A glutamate on one of the target's helices is the landmark of this site, a negative charge set among alanines and leucines, with polar side chains of the binder gathered around it. The target is a DUF2795 domain-containing protein from Intrasporangiaceae, possibly just one domain of it, and the binder is a 113-residue nanobody. All structures here are computed, and the effects on binding are estimates that no experiment has checked.

Target sequence: MTDEEVRRMTMVHPAPGTTGDRADGSLAADLADLRLVLADQSFPARQDDLIAACLGRGTPSRLCCRLAKLSREAVYDDLGQVLADVEAAALATG

Starting nanobody: DVQLQASGGGSVQAGGSLRLSCVASQNISSFLSMGWYRQVPGSQRERVALIYDDSIDYAGSVEGRFTISRDNAKNSIYLQMNNLKPEDSAVYYCRALDEEIYWGQGTQVTVSS

In silico complex, binder last:
Amino acid sequence: MTDEEVRRMTMVHPAPGTTGDRADGSLAADLADLRLVLADQSFPARQDDLIAACLGRGTPSRLCCRLAKLSREAVYDDLGQVLADVEAAALATG
Amino acid sequence: DVQLQASGGGSVQAGGSLRLSCVASQNISSFLSMGWYRQVPGSQRERVALIYDDSIDYAGSVEGRFTISRDNAKNSIYLQMNNLKPEDSAVYYCRALDEEIYWGQGTQVTVSS
């Protein structure tokens, strides 16, 4: 491990193309897709409800995998809370 | 080429208030989401408050004390920070999301006990 690699992994400097902030290059597209896939989802909802909705629409497994990283114990009051947690999980693992 | 200009940081005593502003170089109604993250040196960036369409999400540590808002006519979002604690000291970054993620340069908030 080099200091440069650690810096890039933990860097928050806002610059175009910062690799640390884009550890998952499909995140923005996946969030947009999840918003559409879950548009009719009833709330409150838990992880199992969200995954069932995703599977029921035959969506790419990547989207269901995003939802699978959420806490099984969390109860979401709306779609924005779901998307915020998906985003947070993806950025934290970067 | 999206630019986000954050401002409003500064030094304040514990219990005080600050209001952060972020102005975008384009129409913010086109973003899926806008919001604020913060970071202390040596730590990972953490979510503070995000707006997705009509939904708002706050980190548990700031809920009830911070309020995020959006003004589409001014291409701006704001973060009203009340009852500030030393633990809120950080660089605050504005973040916008469409098919890409865009970050502002950050504004320093320092809360002294």

Numbering runs sequentially along each chain and follows no antibody scheme. The glutamate is the target's Glu87, which hydrogen bonds to the binder's Tyr37 and Tyr52 and forms a salt bridge with its Arg95. CDR2 and the nearby framework lie along this helix, while CDR1 and CDR3 reach a second one, around the target's Leu27 to Arg35. Each mutant is made from, and compared with, the reference, meaning the best design so far.

For the leucine 50 to phenylalanine mutant, we'd expect weaker binding than for the starting design. The binder's Leu50, in CDR2, rests on the target's Ala84. With phenylalanine there, the complex cannot be modelled with confidence. A rigid ring may be too bulky where the helix comes this close.

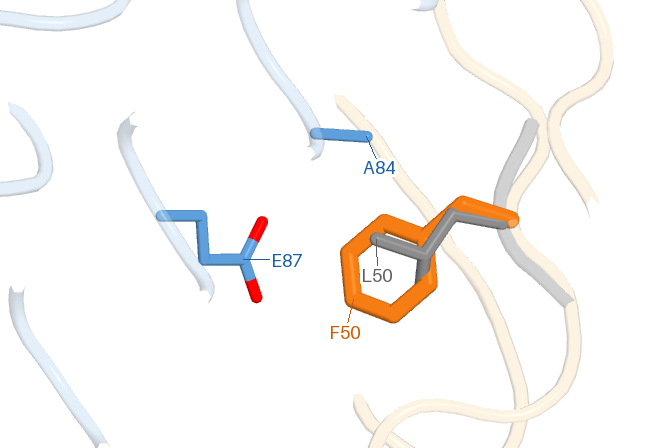
Leucine 50 to phenylalanine near the target's Ala84 and Glu87, with the old side chain gray, the new one orange and target residues blue. Dashes in these pictures mark polar contacts in a single prediction; only those that persist from model to model count as bonds in the text.

Predicted affinity after serine 55 to threonine stands below that of the reference. This CDR2 serine hydrogen bonds to the target's Asp78 and sits against Gly80, at the start of the helix. The mutant has no reliable pose. Threonine keeps the hydroxyl, so its added methyl group is the likely difficulty.

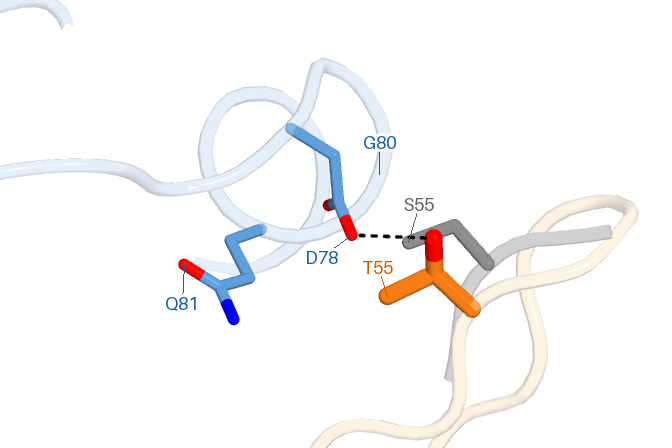
Serine 55 to threonine beside the target's Asp78, Gly80 and Gln81.

Tyrosine 52 to glutamine leaves the binder's modelled hold on the target looser. In CDR2, the tyrosine ring covers the target's Gly80, Leu83 and Ala84 while its hydroxyl reaches Glu87. Glutamine can also donate a hydrogen bond but offers no broad, flat face, which may be why the mutant's placement is uncertain.

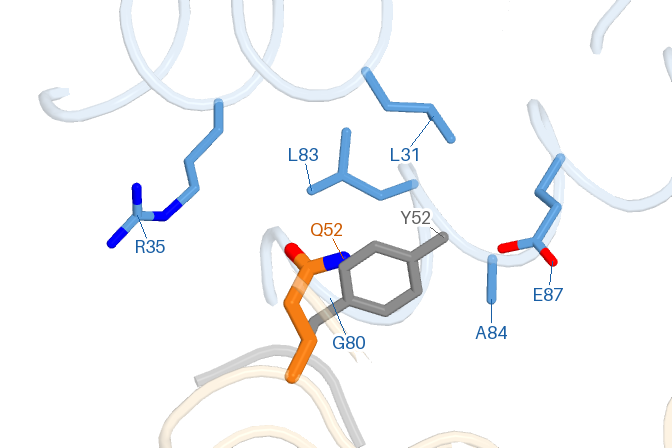
Tyrosine 52 to glutamine, shown with the target's Gly80, Leu83, Ala84 and Glu87.

With aspartate 57 to asparagine, the predicted association seems to improve. This CDR2 position touches the target's Ala84 both before and after, although the binder's pose shifts. The amide keeps about the same shape and removes a negative charge facing a helix that carries Asp85 and Glu87, so reduced repulsion is a plausible cause. This mutant becomes the reference.

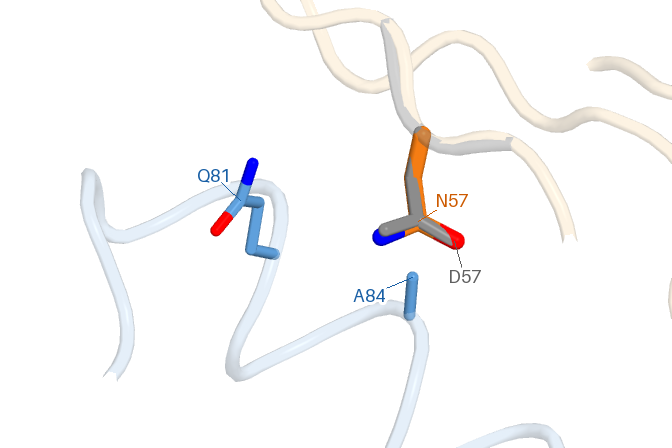
Aspartate 57 to asparagine next to the target's Gln81 and Ala84.

Leucine 97 to histidine appears to impair predicted binding severely. The binder's Leu97, in CDR3, makes nonpolar contact with Ala28 and Leu31 on the target's second helix. The histidine mutant finds no dependable position on the target, and a polar ring is probably a poor match for this greasy patch.

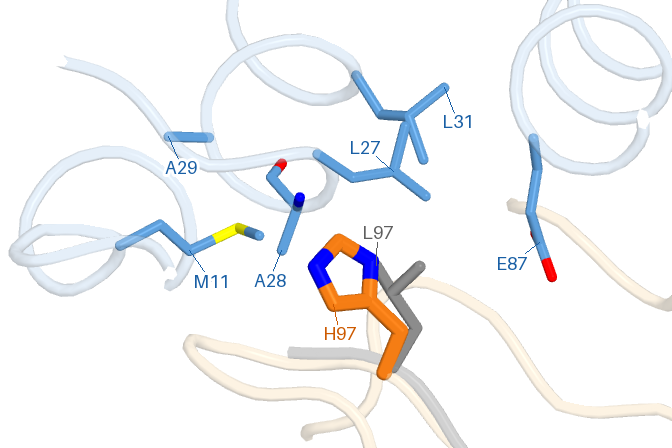
Leucine 97 to histidine, with target residues including Leu27, Ala28 and Leu31.

With serine 55 to asparagine, the binder is predicted to bind much less tightly. No trustworthy pose emerges to show what replaces the serine's contacts with the target's Asp78 and Gly80. Asparagine is polar too, but its longer side chain may be unable to make the same hydrogen bond from so close a position.

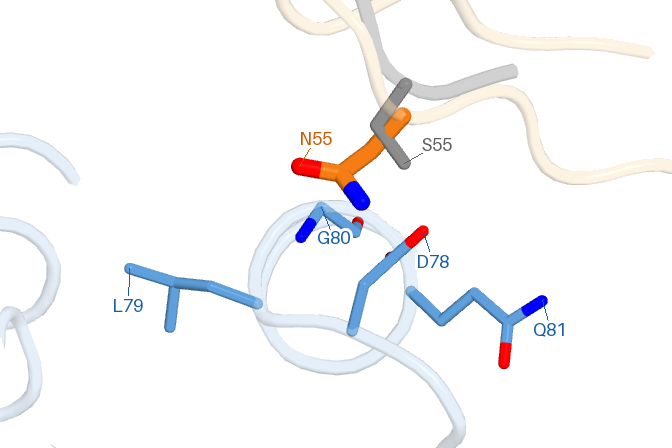
Serine 55 to asparagine by the target's Asp78, Leu79, Gly80 and Gln81.

For the leucine 97 to proline mutant, we'd expect far weaker binding than the reference's. The arrangement of the complex is again unresolved. Proline lacks leucine's reach toward the target's Ala28 and Leu31, and it restricts the backbone and removes its NH, so it may also distort CDR3.

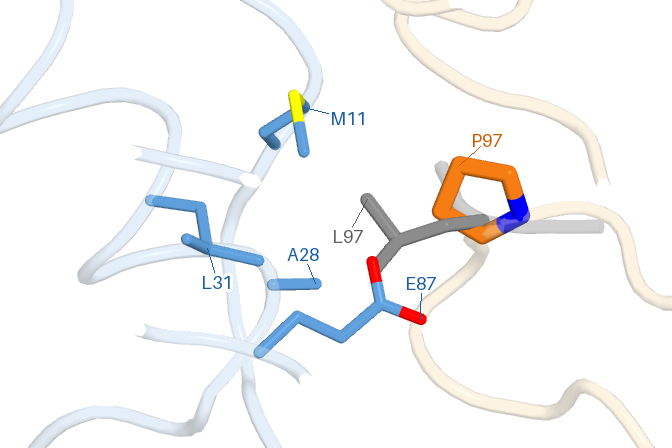
Leucine 97 to proline near the target's Ala28, Leu31 and Glu87.

Computed affinity after serine 55 to leucine stands well below that of the reference. Leucine cannot hydrogen bond to the target's Asp78, and it brings a branched hydrocarbon to where serine lies against Gly80. Either could account for the lack of a credible pose.

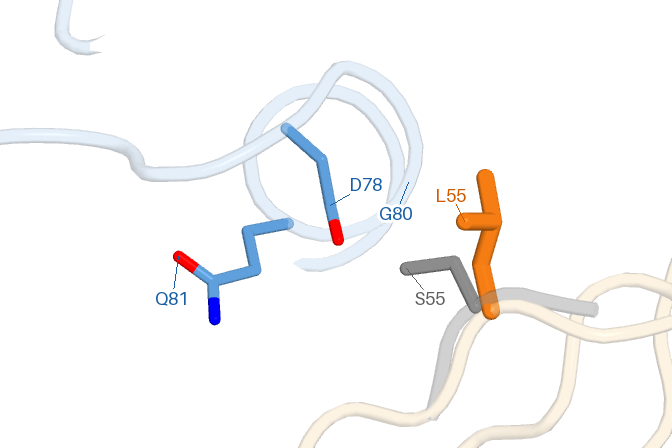
Serine 55 to leucine alongside the target's Asp78, Gly80 and Gln81.

Glutamate 99 to serine leaves the modelled hold on the target tighter. The glutamate, in CDR3, only grazes the target's Ala28, and the serine merely brushes Gly25, Ala28 and Ala29. The binder's Leu97 even loses its contact with the target's Leu31, so direct contacts do not explain the gain. Shedding a negative charge near an acidic target may help. The mutation joins Asn57 in the reference.

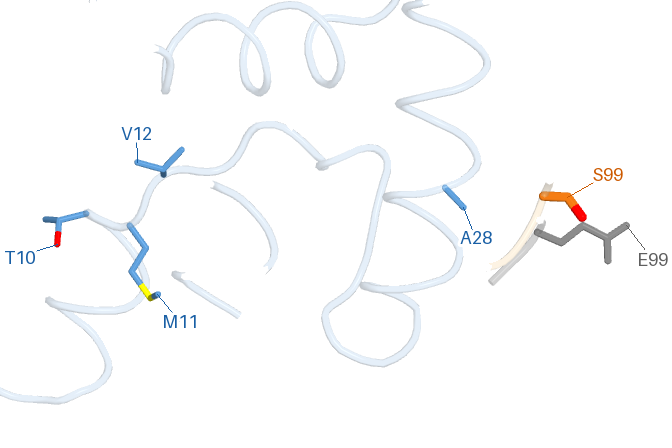
Glutamate 99 to serine, with the target's Thr10, Met11, Val12 and Ala28.

With aspartate 53 to threonine, the predicted association seems to deteriorate sharply. This CDR2 aspartate forms a salt bridge with the target's Arg35, whereas threonine makes no lasting contact. The binder's Ser55 and the backbone of its Ile56 also lose the hydrogen bonds they have by now with the target's Gln81, and Tyr37 stops packing against Glu87. This acid has a positive partner, and the pairing probably steadies the whole loop.

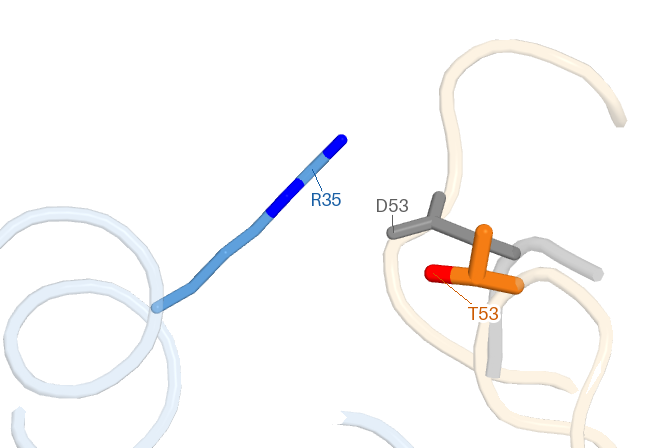
Aspartate 53 to threonine opposite the target's Arg35.

Leucine 32 to asparagine appears to impair binding in the model. The CDR1 leucine lies across the target's Leu31, Ala32 and Arg35. Asparagine exchanges that packing for a hydrogen bond to Arg35, and the pose moves. The binder's Leu97 regains the target's Leu31 and its Ile101 picks up Ala28, but these apparently do not make up for the lost nonpolar cover.

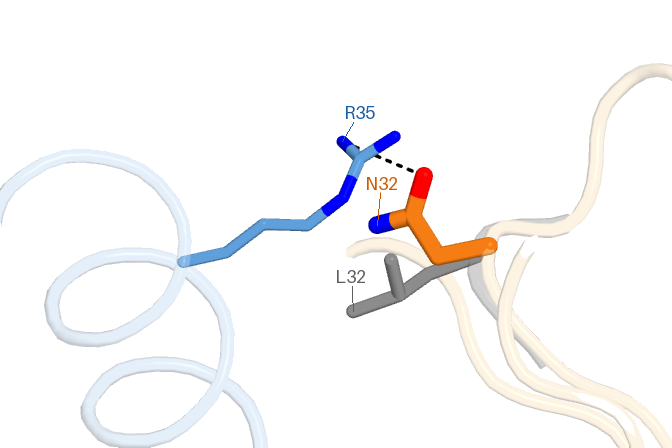
Leucine 32 to asparagine beside the target's Arg35.

With aspartate 98 to leucine, the binder is predicted to bind more tightly. Old and new side chains alike make only glancing contact with the target's Ala28, but the neighbouring CDR3 residue, Leu97, recovers its packing on the target's Leu31. The benefit may come indirectly, through the shape of the loop or the removal of another unpaired negative charge. Leu98 is carried forward.

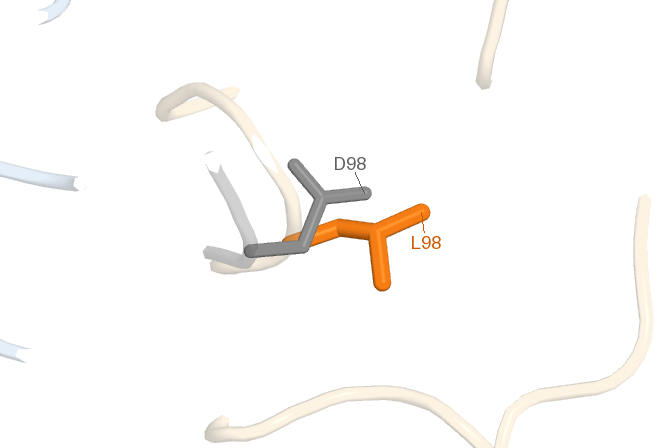
Aspartate 98 to leucine, with no target residue near enough to be drawn.

For the tyrosine 52 to tryptophan mutant, we'd expect weaker binding than the reference's. The larger ring keeps the target's Gly80 and Leu83 and reaches Leu31 and Arg35, but gives up Ala84 and the hydrogen bond to Glu87. As the binder shifts, its Ile101 meets Glu87, but its Ser55 loses Gly80 and Gln81 and its Arg47 loses Ala88. The extra bulk seems to unseat neighbouring contacts.

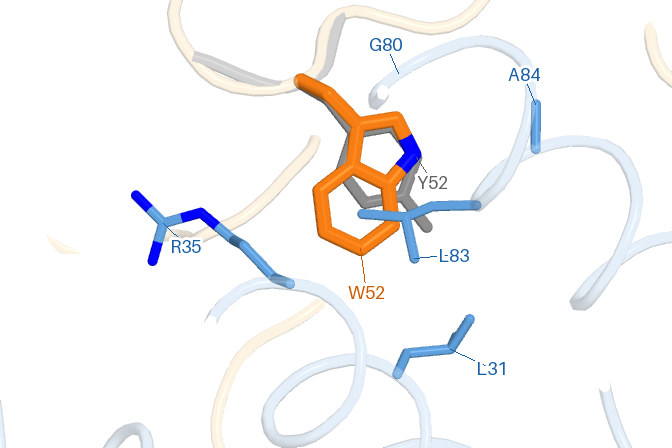
Tyrosine 52 to tryptophan among the target's Leu31, Arg35, Gly80, Leu83 and Ala84.

Predicted affinity after leucine 97 to isoleucine stands above that of the reference. Isoleucine keeps the contact with the target's Ala28 and drops the one with Leu31, in a shifted pose, so the contacts alone do not account for the improvement. Unlike histidine and proline, it preserves both the hydrocarbon side chain and an ordinary backbone, and its branching may suit the loop better. This mutant is the new reference.

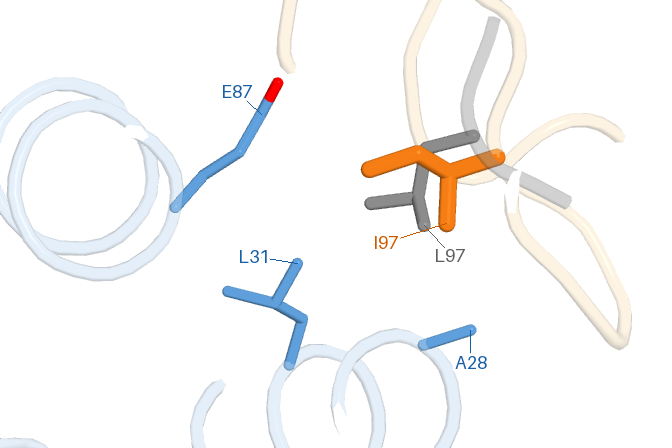
Leucine 97 to isoleucine with the target's Ala28, Leu31 and Glu87.

Tyrosine 52 to histidine leaves the computed hold on the target looser. Histidine reproduces the tyrosine's contacts with the target's Gly80, Leu83, Ala84 and Glu87, but the pose changes. The binder gains hydrogen bonds from Ser33 to Glu87 and from Arg45 to the backbone of Leu91, and its Leu50 meets Glu87. Meanwhile its Leu32 leaves the target's Leu31, and its Arg47 loses the hydrogen bond to the Ala84 backbone. The shorter ring may reach the same partners only by compromising the fit elsewhere.

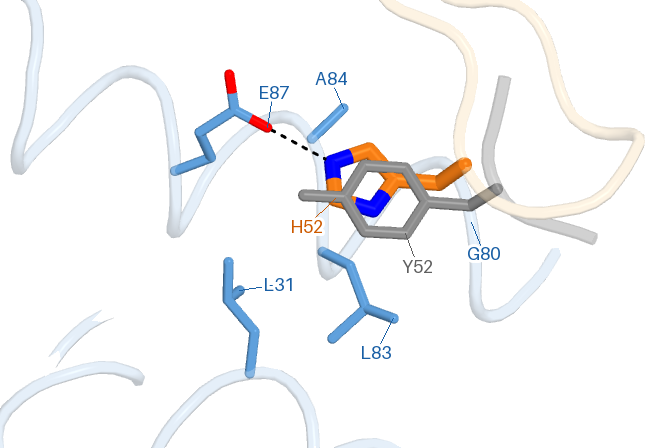
Tyrosine 52 to histidine facing the target's Gly80, Leu83, Ala84 and Glu87.

With serine 55 to tyrosine, the predicted association seems to deteriorate. The ring lies over the target's Asp78, Leu79 and Gly80, but the serine's hydrogen bonds to Asp78 and Gln81 are gone. The binder's Tyr52 also loses Gly80 and Ala84, and its Ile56 backbone loses Gln81, despite added packing by Arg47 and Asp53. Tyrosine is less damaging than asparagine or leucine, so size alone is not the rule; serine's short, unhindered hydroxyl probably matters.

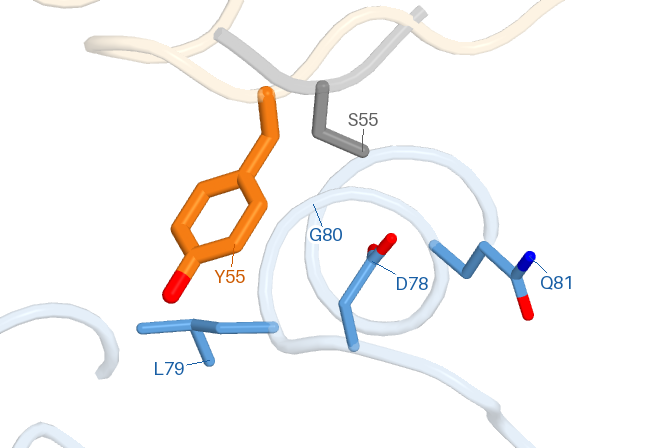
Serine 55 to tyrosine over the target's Asp78, Leu79, Gly80 and Gln81.

The best design overall combines aspartate 57 to asparagine, leucine 97 to isoleucine, aspartate 98 to leucine and glutamate 99 to serine. It is predicted to bind far better than the start, with a confidently modelled interface in which Asn57 now hydrogen bonds to the target's Gln81.

Final nanobody: DVQLQASGGGSVQAGGSLRLSCVASQNISSFLSMGWYRQVPGSQRERVALIYDDSINYAGSVEGRFTISRDNAKNSIYLQMNNLKPEDSAVYYCRAILSEIYWGQGTQVTVSS

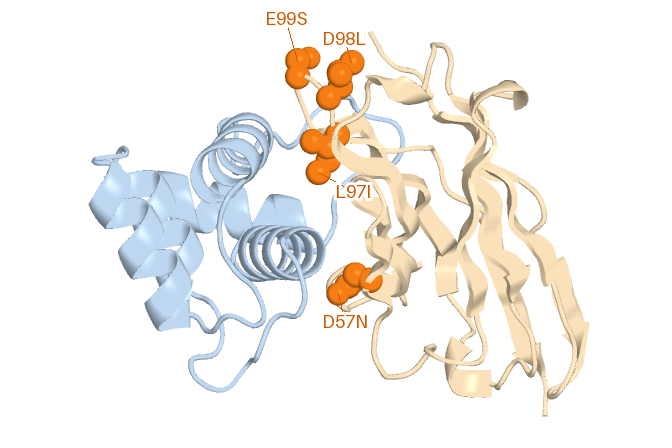
The whole final complex, with the target pale blue, the binder pale orange and the side chains that differ from the start as orange spheres.

Along the target's Glu87 helix, the predictions favor a close-fitting CDR2: leucine at binder position 50, tyrosine at 52 to pack and hydrogen bond at once, serine at 55 for Asp78 and Gln81, and a neutral amide at 57. The binder's Tyr37 and Arg95 also engage Glu87, and its Arg47 pairs with Asp85, though none of these is tested by mutation. On the second helix, the predictions favor aspartate at binder position 53 opposite the target's Arg35, with aliphatic side chains at 32 and 97, and uncharged residues at the peripheral positions 98 and 99. They argue against larger replacements at 50 and 55, other rings or an amide at 52, polar groups at 32 or 97, and proline at 97. Acids without a partner look worth removing from the binder, while the one that meets Arg35 should stay.